The target, a cupin from Alphaproteobacteria (possibly one domain of the protein): MDFENITGVAKMAKTIDIEGEVSQMKFLEGRNRFSDTTGVFARLGEYRGDSMISAGGFSGTSQWERHPNGDEIVQIIKGSTKVILLTEDGPEEHNLNAGMFIIVPQNTWHQFNAPDGVTLMTTTPQPTEHIEEEFPPEEK

The starting antibody Fv: VH: QVQLVQSGAEVKKPGSSVKVSCKASGGTLSKSNISWVRQAPGQGLEWMGSIMFISGTANYAQKFQGRVTITADESTSTAYMELSSLRSEDTAVYYCARIFNGYFDHWGQGTLVTVSS VL: DIQMTQSPSSVSASVGDRVTITCRASQGNSLFVNWYQQKPGKAPKLLIYASFTLQSGVPSRFSGSGSGTDFTLTISSLQPEDFATYYCQQDSRTLTFGQGTKVEIK

Predicted structure:
């Protein structure tokens, strides 16, 4: 019964200063696929009840991730990154810089490679699957 | 898949030191970041510090700075926590746990350290 | 360091009850909060990470919500296996736990 939640749990629109929130976080230099990202990403909001909007900055290389429940929006706020997608036809490399975004398809392994540093915002359906290995396992 | 196995319980005198081990097995656990969390009897959980395995860099909660040393031995996939200058209030169960993006998704079984005169 | 204050410290409840546990951060408004369940003599178990995301294998009666400095864990219909102590934990800069909330049989 969700009728009573309109008055008690109603969502209010909020204006978010993305760079203001990110400036309070750690910028992670020299990231590799084993790096701990504690303190790097700010939680900016929830979207559709199943997705988190986050933003943060780093240089280096992320671990491989995929999102089994939906597509991910990755927007570049500052700097640049390569986004590597593992598709059935092999790796696809996409170069992004500020003002660009990509939609990462559902269940597609992807990795960020940002040697010169990037600040990005993501809208990410939960949960996220991660691996620390150099390459993801083959699909079964 | 991931398993953390800790060394056995210890009884220590005030003023001494204790070193607890945490052996990791399964997949890439030997390269995972490891944290130490303790729990005094009837009390809550208290983060002590973490180690980034690949760099060997540890960071510590302010409360334990200067008394705790966290190390790792990559060749044996084992992390260690050493707490010095023990006091009776250091009596607790000490857990190791894998930290992943700020949360602890795998925990060791815990090691009881009893400090008594 | 960010302090996490849980309330209540304990709650007496019956099977089938809805239980709500709250957690308040002393500062900050862009926090991830994680929730753990701990039974006597056992290590904690991750229930929820990133404030609302269920860990694999956790029953759907558990849910997390909240933003800013105020966060909530809800058990929609308490089961016998849910009598335990629950901890929140923030993971922004340092890692701090709430004091715990013990859920007891009424």
């Amino acid at each position: 019964m969700d009728f009573e939640n309109i008055t008690g749990v109603a969502k209010m629109a909020k204006t978010i200063d993305i760079e203001g929130e990110v400036s309070q976080m750690k910028f992670l230099e020299g990231r590799n696929r084993f790096s701990d990202t504690t303190g790097v990403f700010a939680r900016l909001g929830e979207y559709r009840g199943d997705s988190m909007i986050s933003a943060g900055g780093f240089s280096g290389t992320s671990q491989w991730e995929r999102h089994p429940n939906g597509d991910e929006i990755v927007q570049i706020i500052k700097g640049s990154t390569k986004v590597i997608l593992l598709t059935e036809d092999g790796p696809e490399e996409h170069n992004l810089n500020a003002g660009m975004f990509i939609i990462v398809p559902q269940n597609t392994w992807h990795q960020f490679n940002a040697p010169d540093g990037v600040t990005l915002m993501t809208t990410t359906p939960q949960p996220t699957e991660h691996i620390e290995e150099e390459f993801p396992p083959e699909e079964k | 898949q991931v398993q953390l196995v800790q060394s056995g319980a210890e009884v220590k005198k005030p003023g001494s030191s204790v070193k607890v081990s945490c052996k990791a097995s399964g997949g890439t656990l030997s390269k995972s970041n490891i944290s130490w969390v303790r729990q005094a009897p009837g009390q809550g959980l208290e983060w002590m510090g973490s180690i980034m395995f690949i760099s060997g860099t540890a960071n510590y909660a302010q409360k334990f700075q200067g008394r705790v040393t966290i190390t790792a031995d990559e060749s044996t996939s084992t992390a260690y926590m050493e707490l010095s200058s023990l006091r009776s209030e250091d009596t607790a169960v000490y857990y190791c746990a894998r930290i992943f993006n700020g949360y602890f998704d795998h925990w060791g079984q815990g090691t009881l350290v009893t400090v008594s005169s | 360091d960010i302090q996490m204050t849980q309330s209540p410290s304990s709650v007496s409840a019956s099977v089938g009850d809805r239980v709500t546990i709250t957690c308040r951060a002393s500062q900050g408004n862009s926090l991830f909060v994680n929730w753990y369940q701990q039974k006597p003599g056992k290590a904690p178990k991750l229930l929820i990470y990133a404030s609302f995301t269920l860990q694999s294998g956790v029953p759907s009666r558990f849910s997390g919500s909240g933003s800013g400095t105020d966060f909530t864990l809800t058990i929609s219909s308490l089961q016998p296996e849910d009598f335990a102590t629950y901890y929140c934990q923030q993971d922004s800069r340092t890692l701090t736990f709430g004091q715990g909330t013990k859920v007891e049989i009424k």

The site centred on the target's F34–G39 loop and the neighbouring strands bearing R43 and M52, with E21 and Q126–E132 also within reach. Numbering is sequential along each chain. Every structure and outcome here was computed, with nothing measured in a lab. Each candidate was built on the best design so far, the incumbent, and compared with it.

## Candidate 1

Heavy-chain N33S, heavy-chain I99R and light-chain S30V came together. N33 had hydrogen-bonded to the target's F34 backbone, I99 had grazed target D36 and T38, and S30 had hydrogen-bonded to target E21 and the R43 backbone.

The variant's predicted affinity sank far below the incumbent's. No reliable pose emerged. Valine lacks serine's hydroxyl, which may have mattered, but no mutation could be blamed individually.

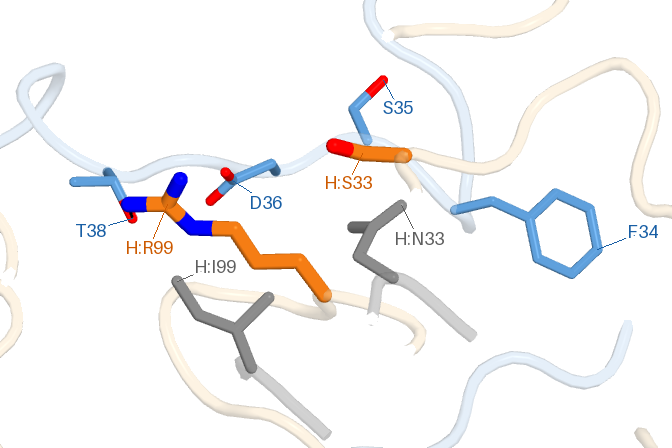
Heavy-chain I99R and N33S beside target F34, S35, D36 and T38, with old side chains gray, new ones orange and target residues blue. These views use one predicted model apiece and draw its polar contacts as dashes; the text follows the consensus of the predictions, so the two can differ.

## Candidate 2

This candidate combined heavy-chain I99T with light-chain L31Q and F52R. I99 and L31 had only brushed the target, whereas F52, in CDR-L2, had packed against target E46, D50, M52 and Q126.

Following these mutations, the antibody was predicted to bind much more weakly, and it could not be placed with confidence. Although arginine might seem suited to acidic neighbours, this patch may have needed the ring's flat surface.

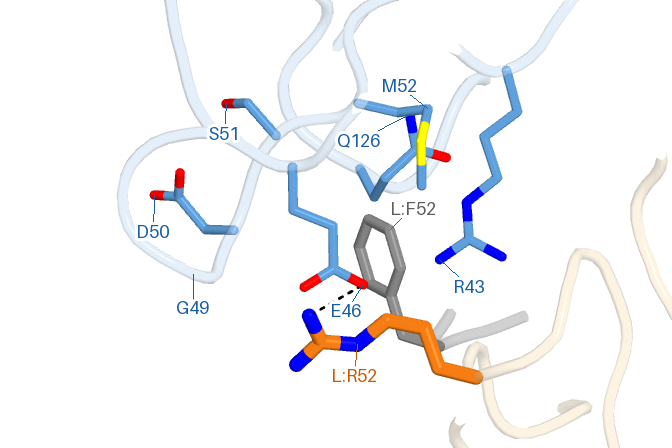
Light-chain F52R among target R43, E46, D50, M52 and Q126.

## Candidate 3

The heavy chain received K31S, N33T and I99Y. In CDR-H1, K31 had rested on target F34, and N33 had bonded to that residue's backbone and packed on target D36. I99 lay loosely against the same loop.

The model expected binding to fall steeply and found no convincing pose. Shorter CDR-H1 side chains may have lost their reach, or tyrosine may have crowded the loop.

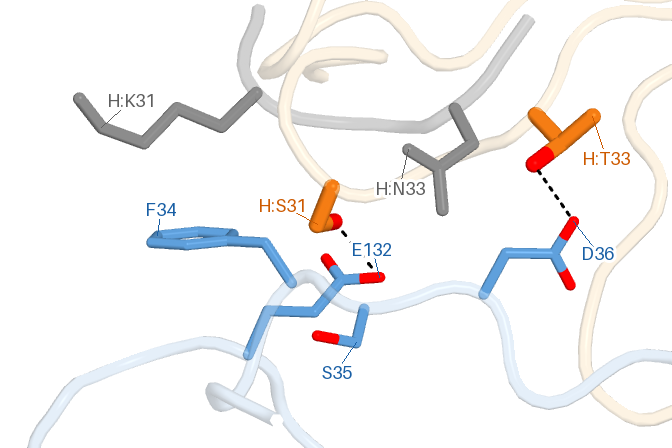
Heavy-chain K31S and N33T near target F34, S35, D36 and E132.

## Candidate 4

Heavy-chain T28F and I99L accompanied light-chain S51V. T28 had hydrogen-bonded to target E132, I99 had skimmed target D36 and T38, and S51 had hydrogen-bonded to target R43.

By the model's reckoning, this was a stronger binder, and it became the incumbent. F28 packed on target E132, L99 on target D36 and V51 on target M52. Target R43 exchanged its bond to the light-chain G66 backbone for bonds to the backbones of light-chain L31 and G68. Added nonpolar packing and a reseated arginine plausibly helped, though the credit belonged to the set.

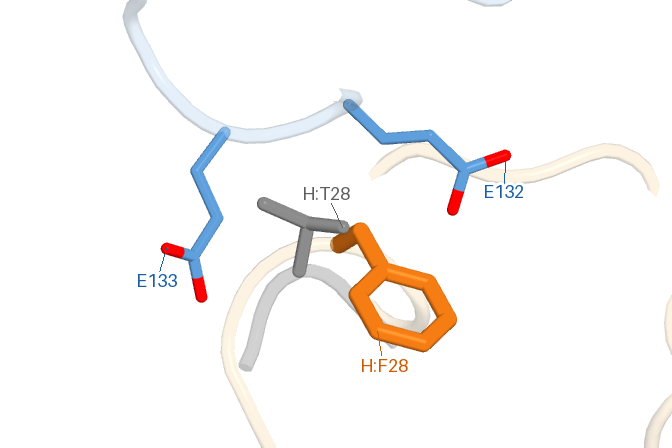
Heavy-chain T28F beside target E132 and E133.

## Candidate 5

Light-chain F32V altered a CDR-L1 ring that had lain against target F41, A42, R43 and M52.

The variant's predicted affinity dropped below the incumbent's. Valine scarcely reached target R43, which lost its backbone bonds with light-chain S30 and L31 and returned to light-chain G66. A large ring here probably both covered the strand and supported the neighbouring hydrogen bonds.

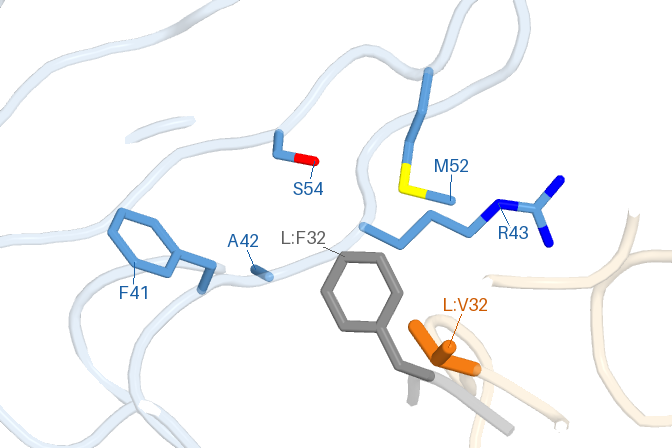
Light-chain F32V against target F41, A42, R43, M52 and S54.

## Candidate 6

Heavy-chain G102S joined light-chain L31E and D91N. In the incumbent, G102 lightly touched target D36 and T38, while the backbones of L31 and D91 bonded to target R43 and G39, respectively.

Following these mutations, modelled binding was far weaker. S102 bonded to the target's T38 backbone and N91 kept the G39 bond, but E31 hardly met R43. Light-chain F52 and T53 also lost some packing. The new hydrogen bond apparently could not offset a loosened light chain.

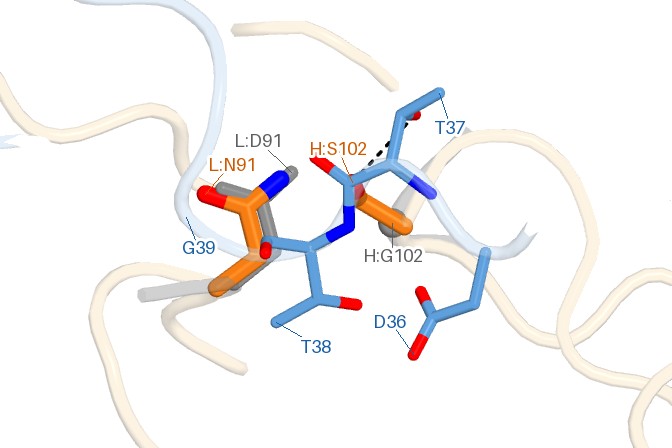
Heavy-chain G102S and light-chain D91N along target D36, T37, T38 and G39.

## Candidate 7

Heavy-chain F28V and R98T were paired with light-chain Y49P. F28 had packed on target E132, R98 had formed a salt bridge with it, and framework Y49 had grazed target P127 and T128.

The model expected binding to fall sharply. V28 only brushed target E132, T98 and P49 made no lasting contact, and the light chain's hold on target R43 loosened. Losing the salt bridge was one likely cost, and proline may also have distorted the framework.

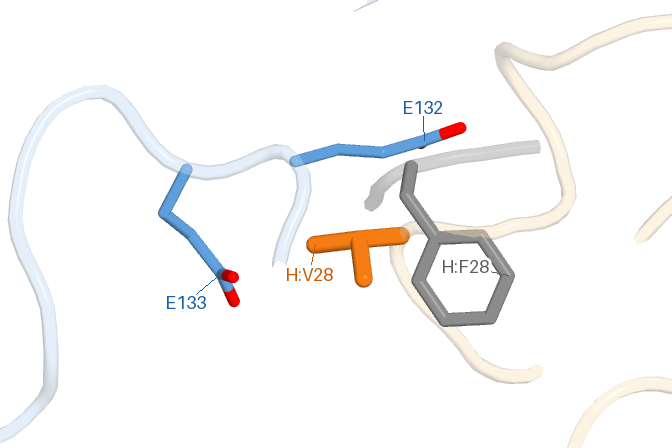
Heavy-chain F28V beside target E132 and E133.

## Candidate 8

Light-chain R93L changed a CDR-L3 arginine that had initially bonded to the target's Q24 backbone but had no stable partner in the incumbent.

By the model's reckoning, the variant bound more strongly, and it took over as incumbent with the mutations of candidate 4 retained. L93 packed on target K26, and the light-chain N29 backbone gained a bond to target R43. Leucine probably suited the lysine's hydrocarbon stem while removing a positive charge from its vicinity.

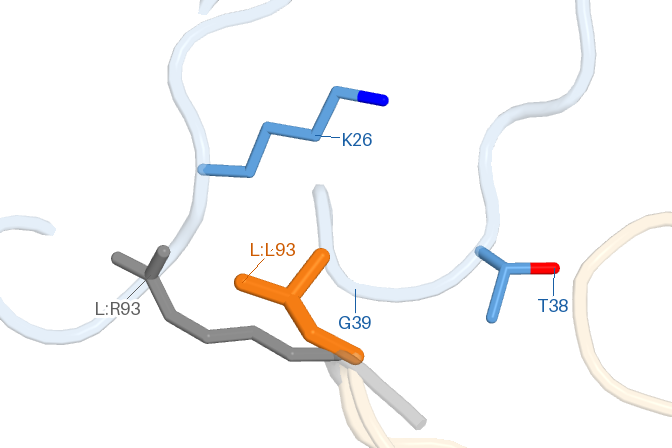
Light-chain R93L near target K26, T38 and G39.

## Candidate 9

Heavy-chain K31A shortened the lysine resting on target F34.

The variant's affinity probably slipped below the incumbent's. Alanine still touched target F34, but heavy-chain N33 stopped packing on target D36, and heavy-chain F100 on target Q63. The long side chain may have helped seat the heavy chain, although the local contact did not explain the loss.

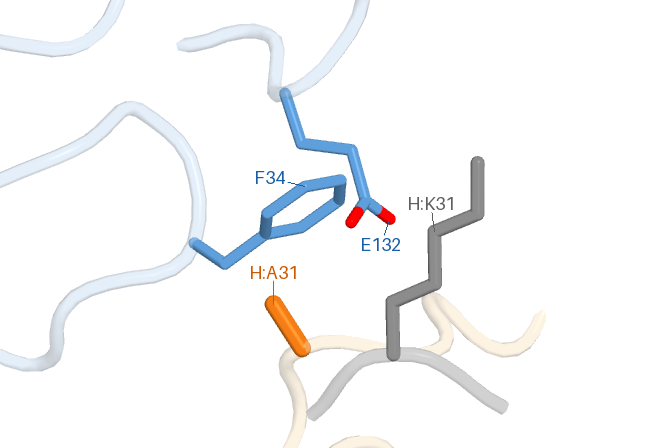
Heavy-chain K31A with target F34 and E132.

## Candidate 10

Heavy-chain F100L came with light-chain S92G and L93F. F100, in CDR-H3, had packed on target Q63 and H130, S92 had skirted target T38 and G39, and L93 had leaned on target K26.

Following these mutations, the antibody was expected to bind more weakly. F93 reached both M25 and K26 of the target, and G92 remained peripheral. L100 kept only target H130, and heavy-chain N33 lost its bond to target D36. The heavy-chain losses may have outweighed the extra light-chain packing.

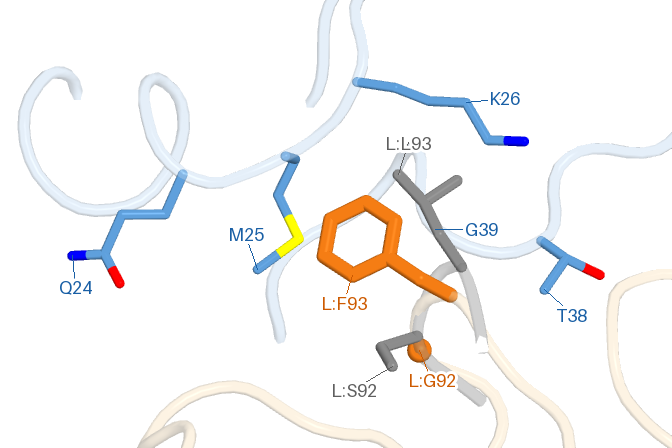
Light-chain L93F and S92G near target Q24, M25, K26, T38 and G39.

## Candidate 11

Light-chain N29L replaced a CDR-L1 residue whose backbone had bonded to target R43.

The model expected binding to fall. L29 made no steady contact, and light-chain S30, F32 and V51 lost interactions with target R43, F41 and M52, respectively. Since the original bond came from the backbone, leucine probably acted indirectly, by changing the loop's shape.

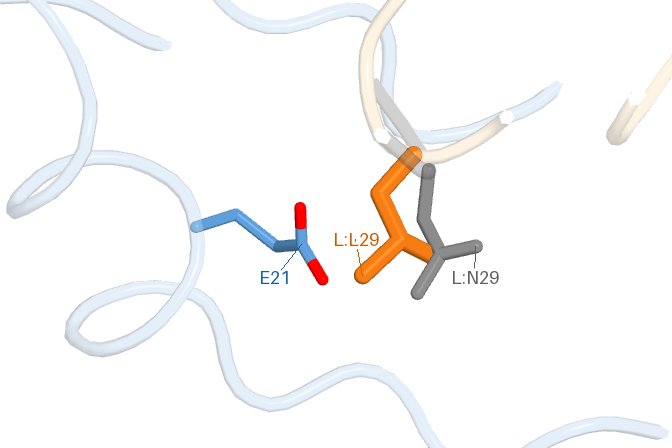
Light-chain N29L near target E21.

## Candidate 12

Heavy-chain G102F added a ring to CDR-H3 where glycine's backbone had bonded to target T38.

By the model's reckoning, this was a far weaker binder, with no trustworthy pose. So close a backbone approach probably left little room for a side chain, consistent with the poor showing of the earlier candidate carrying serine here.

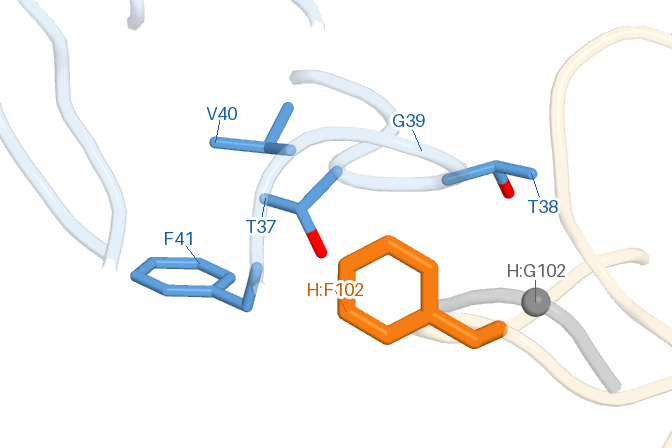
Heavy-chain G102F, laid onto the incumbent's pose, beside target T37, T38, G39, V40 and F41.

## Candidate 13

Heavy-chain M52E was combined with light-chain N29D and F32W. M52 had brushed the target's F34–D36 stretch, the N29 backbone had bonded to target R43, and F32 had covered target F41–R43 and M52.

The variant's predicted affinity stayed about level with that of the incumbent, which was kept. W32 bonded to the target's F41 backbone and extended its packing to target S54. However, E52 found no partner, D29 sat near the like-charged target E21, and light-chain S30 lost its E21 bond. Gains and losses may have cancelled.

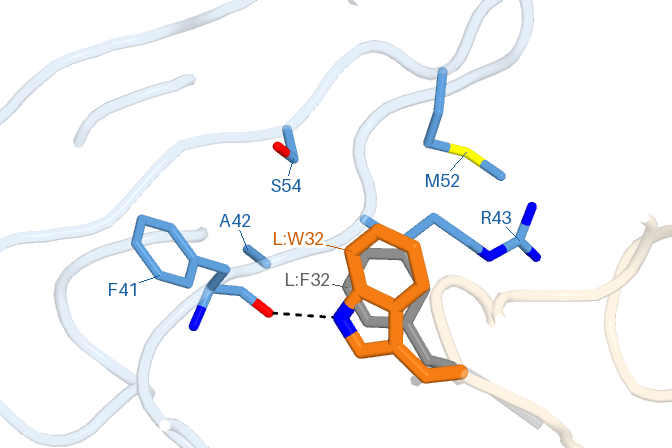
Light-chain F32W against target F41, A42, R43, M52 and S54.

## Candidate 14

Heavy-chain L99V accompanied light-chain S30R and D91T. L99 had packed on target T38, S30 had engaged target E21, A42 and the R43 backbone, and D91 had paired backbone to backbone with target G39.

Following these mutations, predicted binding was much weaker. R30 formed a salt bridge with target E21 and a hydrogen bond to target Q24, but gave up A42 and R43. V99 barely reached the target, and T91 lost its contact. The salt bridge seemingly could not make up for the lost backbone bonds and packing.

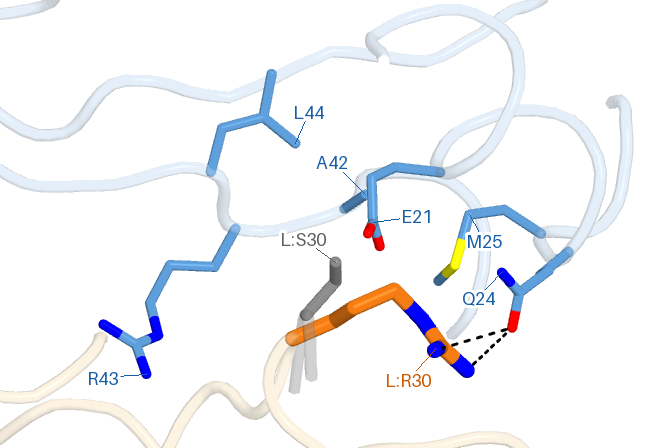
Light-chain S30R among target E21, Q24, M25, A42 and R43.

## Candidate 15

Heavy-chain G102D joined light-chain L31I and F52W. The G102 and L31 backbones had bonded to target T38 and R43, respectively, while F52 had packed on target E46, D50–M52 and Q126.

The model expected binding to fall heavily and settled on no dependable pose. Crowding at heavy-chain 102 would fit the other variants there, so the effect of the tryptophan remained unknown.

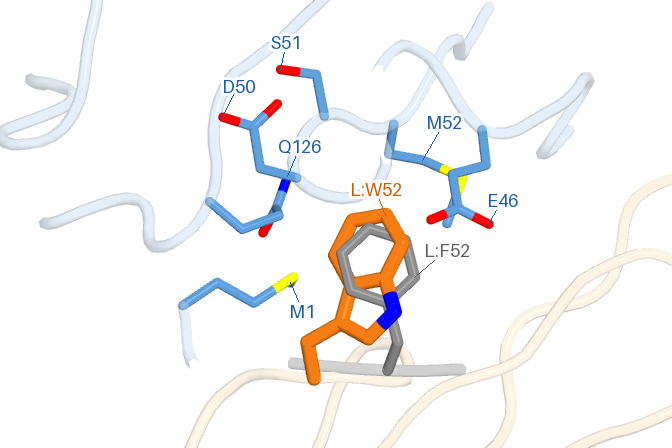
Light-chain F52W among target E46, D50, S51, M52 and Q126.

## Candidate 16

Heavy-chain N101D came with light-chain F32W and V51D. N101 had bonded to and packed on target T37, F32 had covered the strand around target R43, and V51 had packed on target M52.

By the model's reckoning, this was a much weaker binder. W32 repeated its earlier contacts, and D101 kept the hydrogen bond without the packing. D51 left target M52 for a salt bridge with target R43, which lost its bond to light-chain N29. Since tryptophan had appeared in a level candidate, the aspartates were likelier causes, perhaps because burying charge is costly.

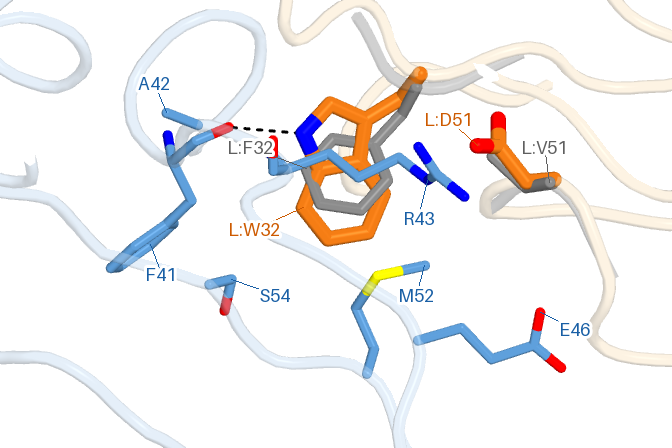
Light-chain F32W and V51D around target F41, R43, E46, M52 and S54.

## Candidate 17

Heavy-chain F100W enlarged the ring that had packed on target Q63 and H130.

The variant's predicted affinity sank below the incumbent's. Tryptophan kept target Q63 but lost H130, the reverse of leucine in candidate 10. Phenylalanine apparently had the shape to span both.

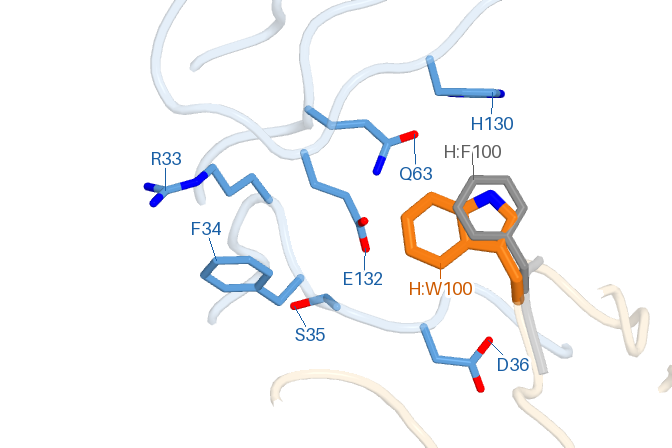
Heavy-chain F100W near target F34, D36, Q63, H130 and E132.

## What the predictions favored

The best design was candidate 8, carrying heavy-chain T28F and I99L with light-chain S51V and R93L. Its interface was modelled with confidence, and it was predicted to bind far better than the start.

Its sequence: VH: QVQLVQSGAEVKKPGSSVKVSCKASGGFLSKSNISWVRQAPGQGLEWMGSIMFISGTANYAQKFQGRVTITADESTSTAYMELSSLRSEDTAVYYCARLFNGYFDHWGQGTLVTVSS VL: DIQMTQSPSSVSASVGDRVTITCRASQGNSLFVNWYQQKPGKAPKLLIYAVFTLQSGVPSRFSGSGSGTDFTLTISSLQPEDFATYYCQQDSLTLTFGQGTKVEIK

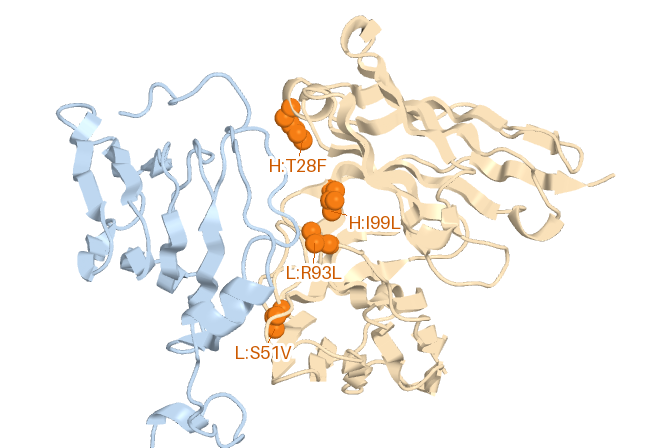
The whole final complex, with the target pale blue, the antibody pale orange and side chains that differ from the start as orange spheres.

On the light chain, the predictions favored backbone hydrogen bonds from N29, S30, L31 and G68 to target R43, with a small polar residue at 30 and a large aromatic at 32. The best design also set F52 and V51 against target M52, and uncharged L93 against target K26, the only gain traced to a single mutation.

On the heavy chain, they favored glycine at 102 against target T38, phenylalanine at 100 across target Q63 and H130, and lysine over alanine at 31 beside target F34. N33, L99 and N101 lined the target's D36–T38 stretch, while F28 and R98 held target E132, although these were only changed in combinations.

The predictions argued against bulk at heavy-chain 102, a small side chain at light-chain 32 and leucine at light-chain 29. Candidates that gained a salt bridge while giving up packing and backbone bonds also fared poorly. Overall, the modelled target preferred close backbone contact supported by well-fitted nonpolar side chains.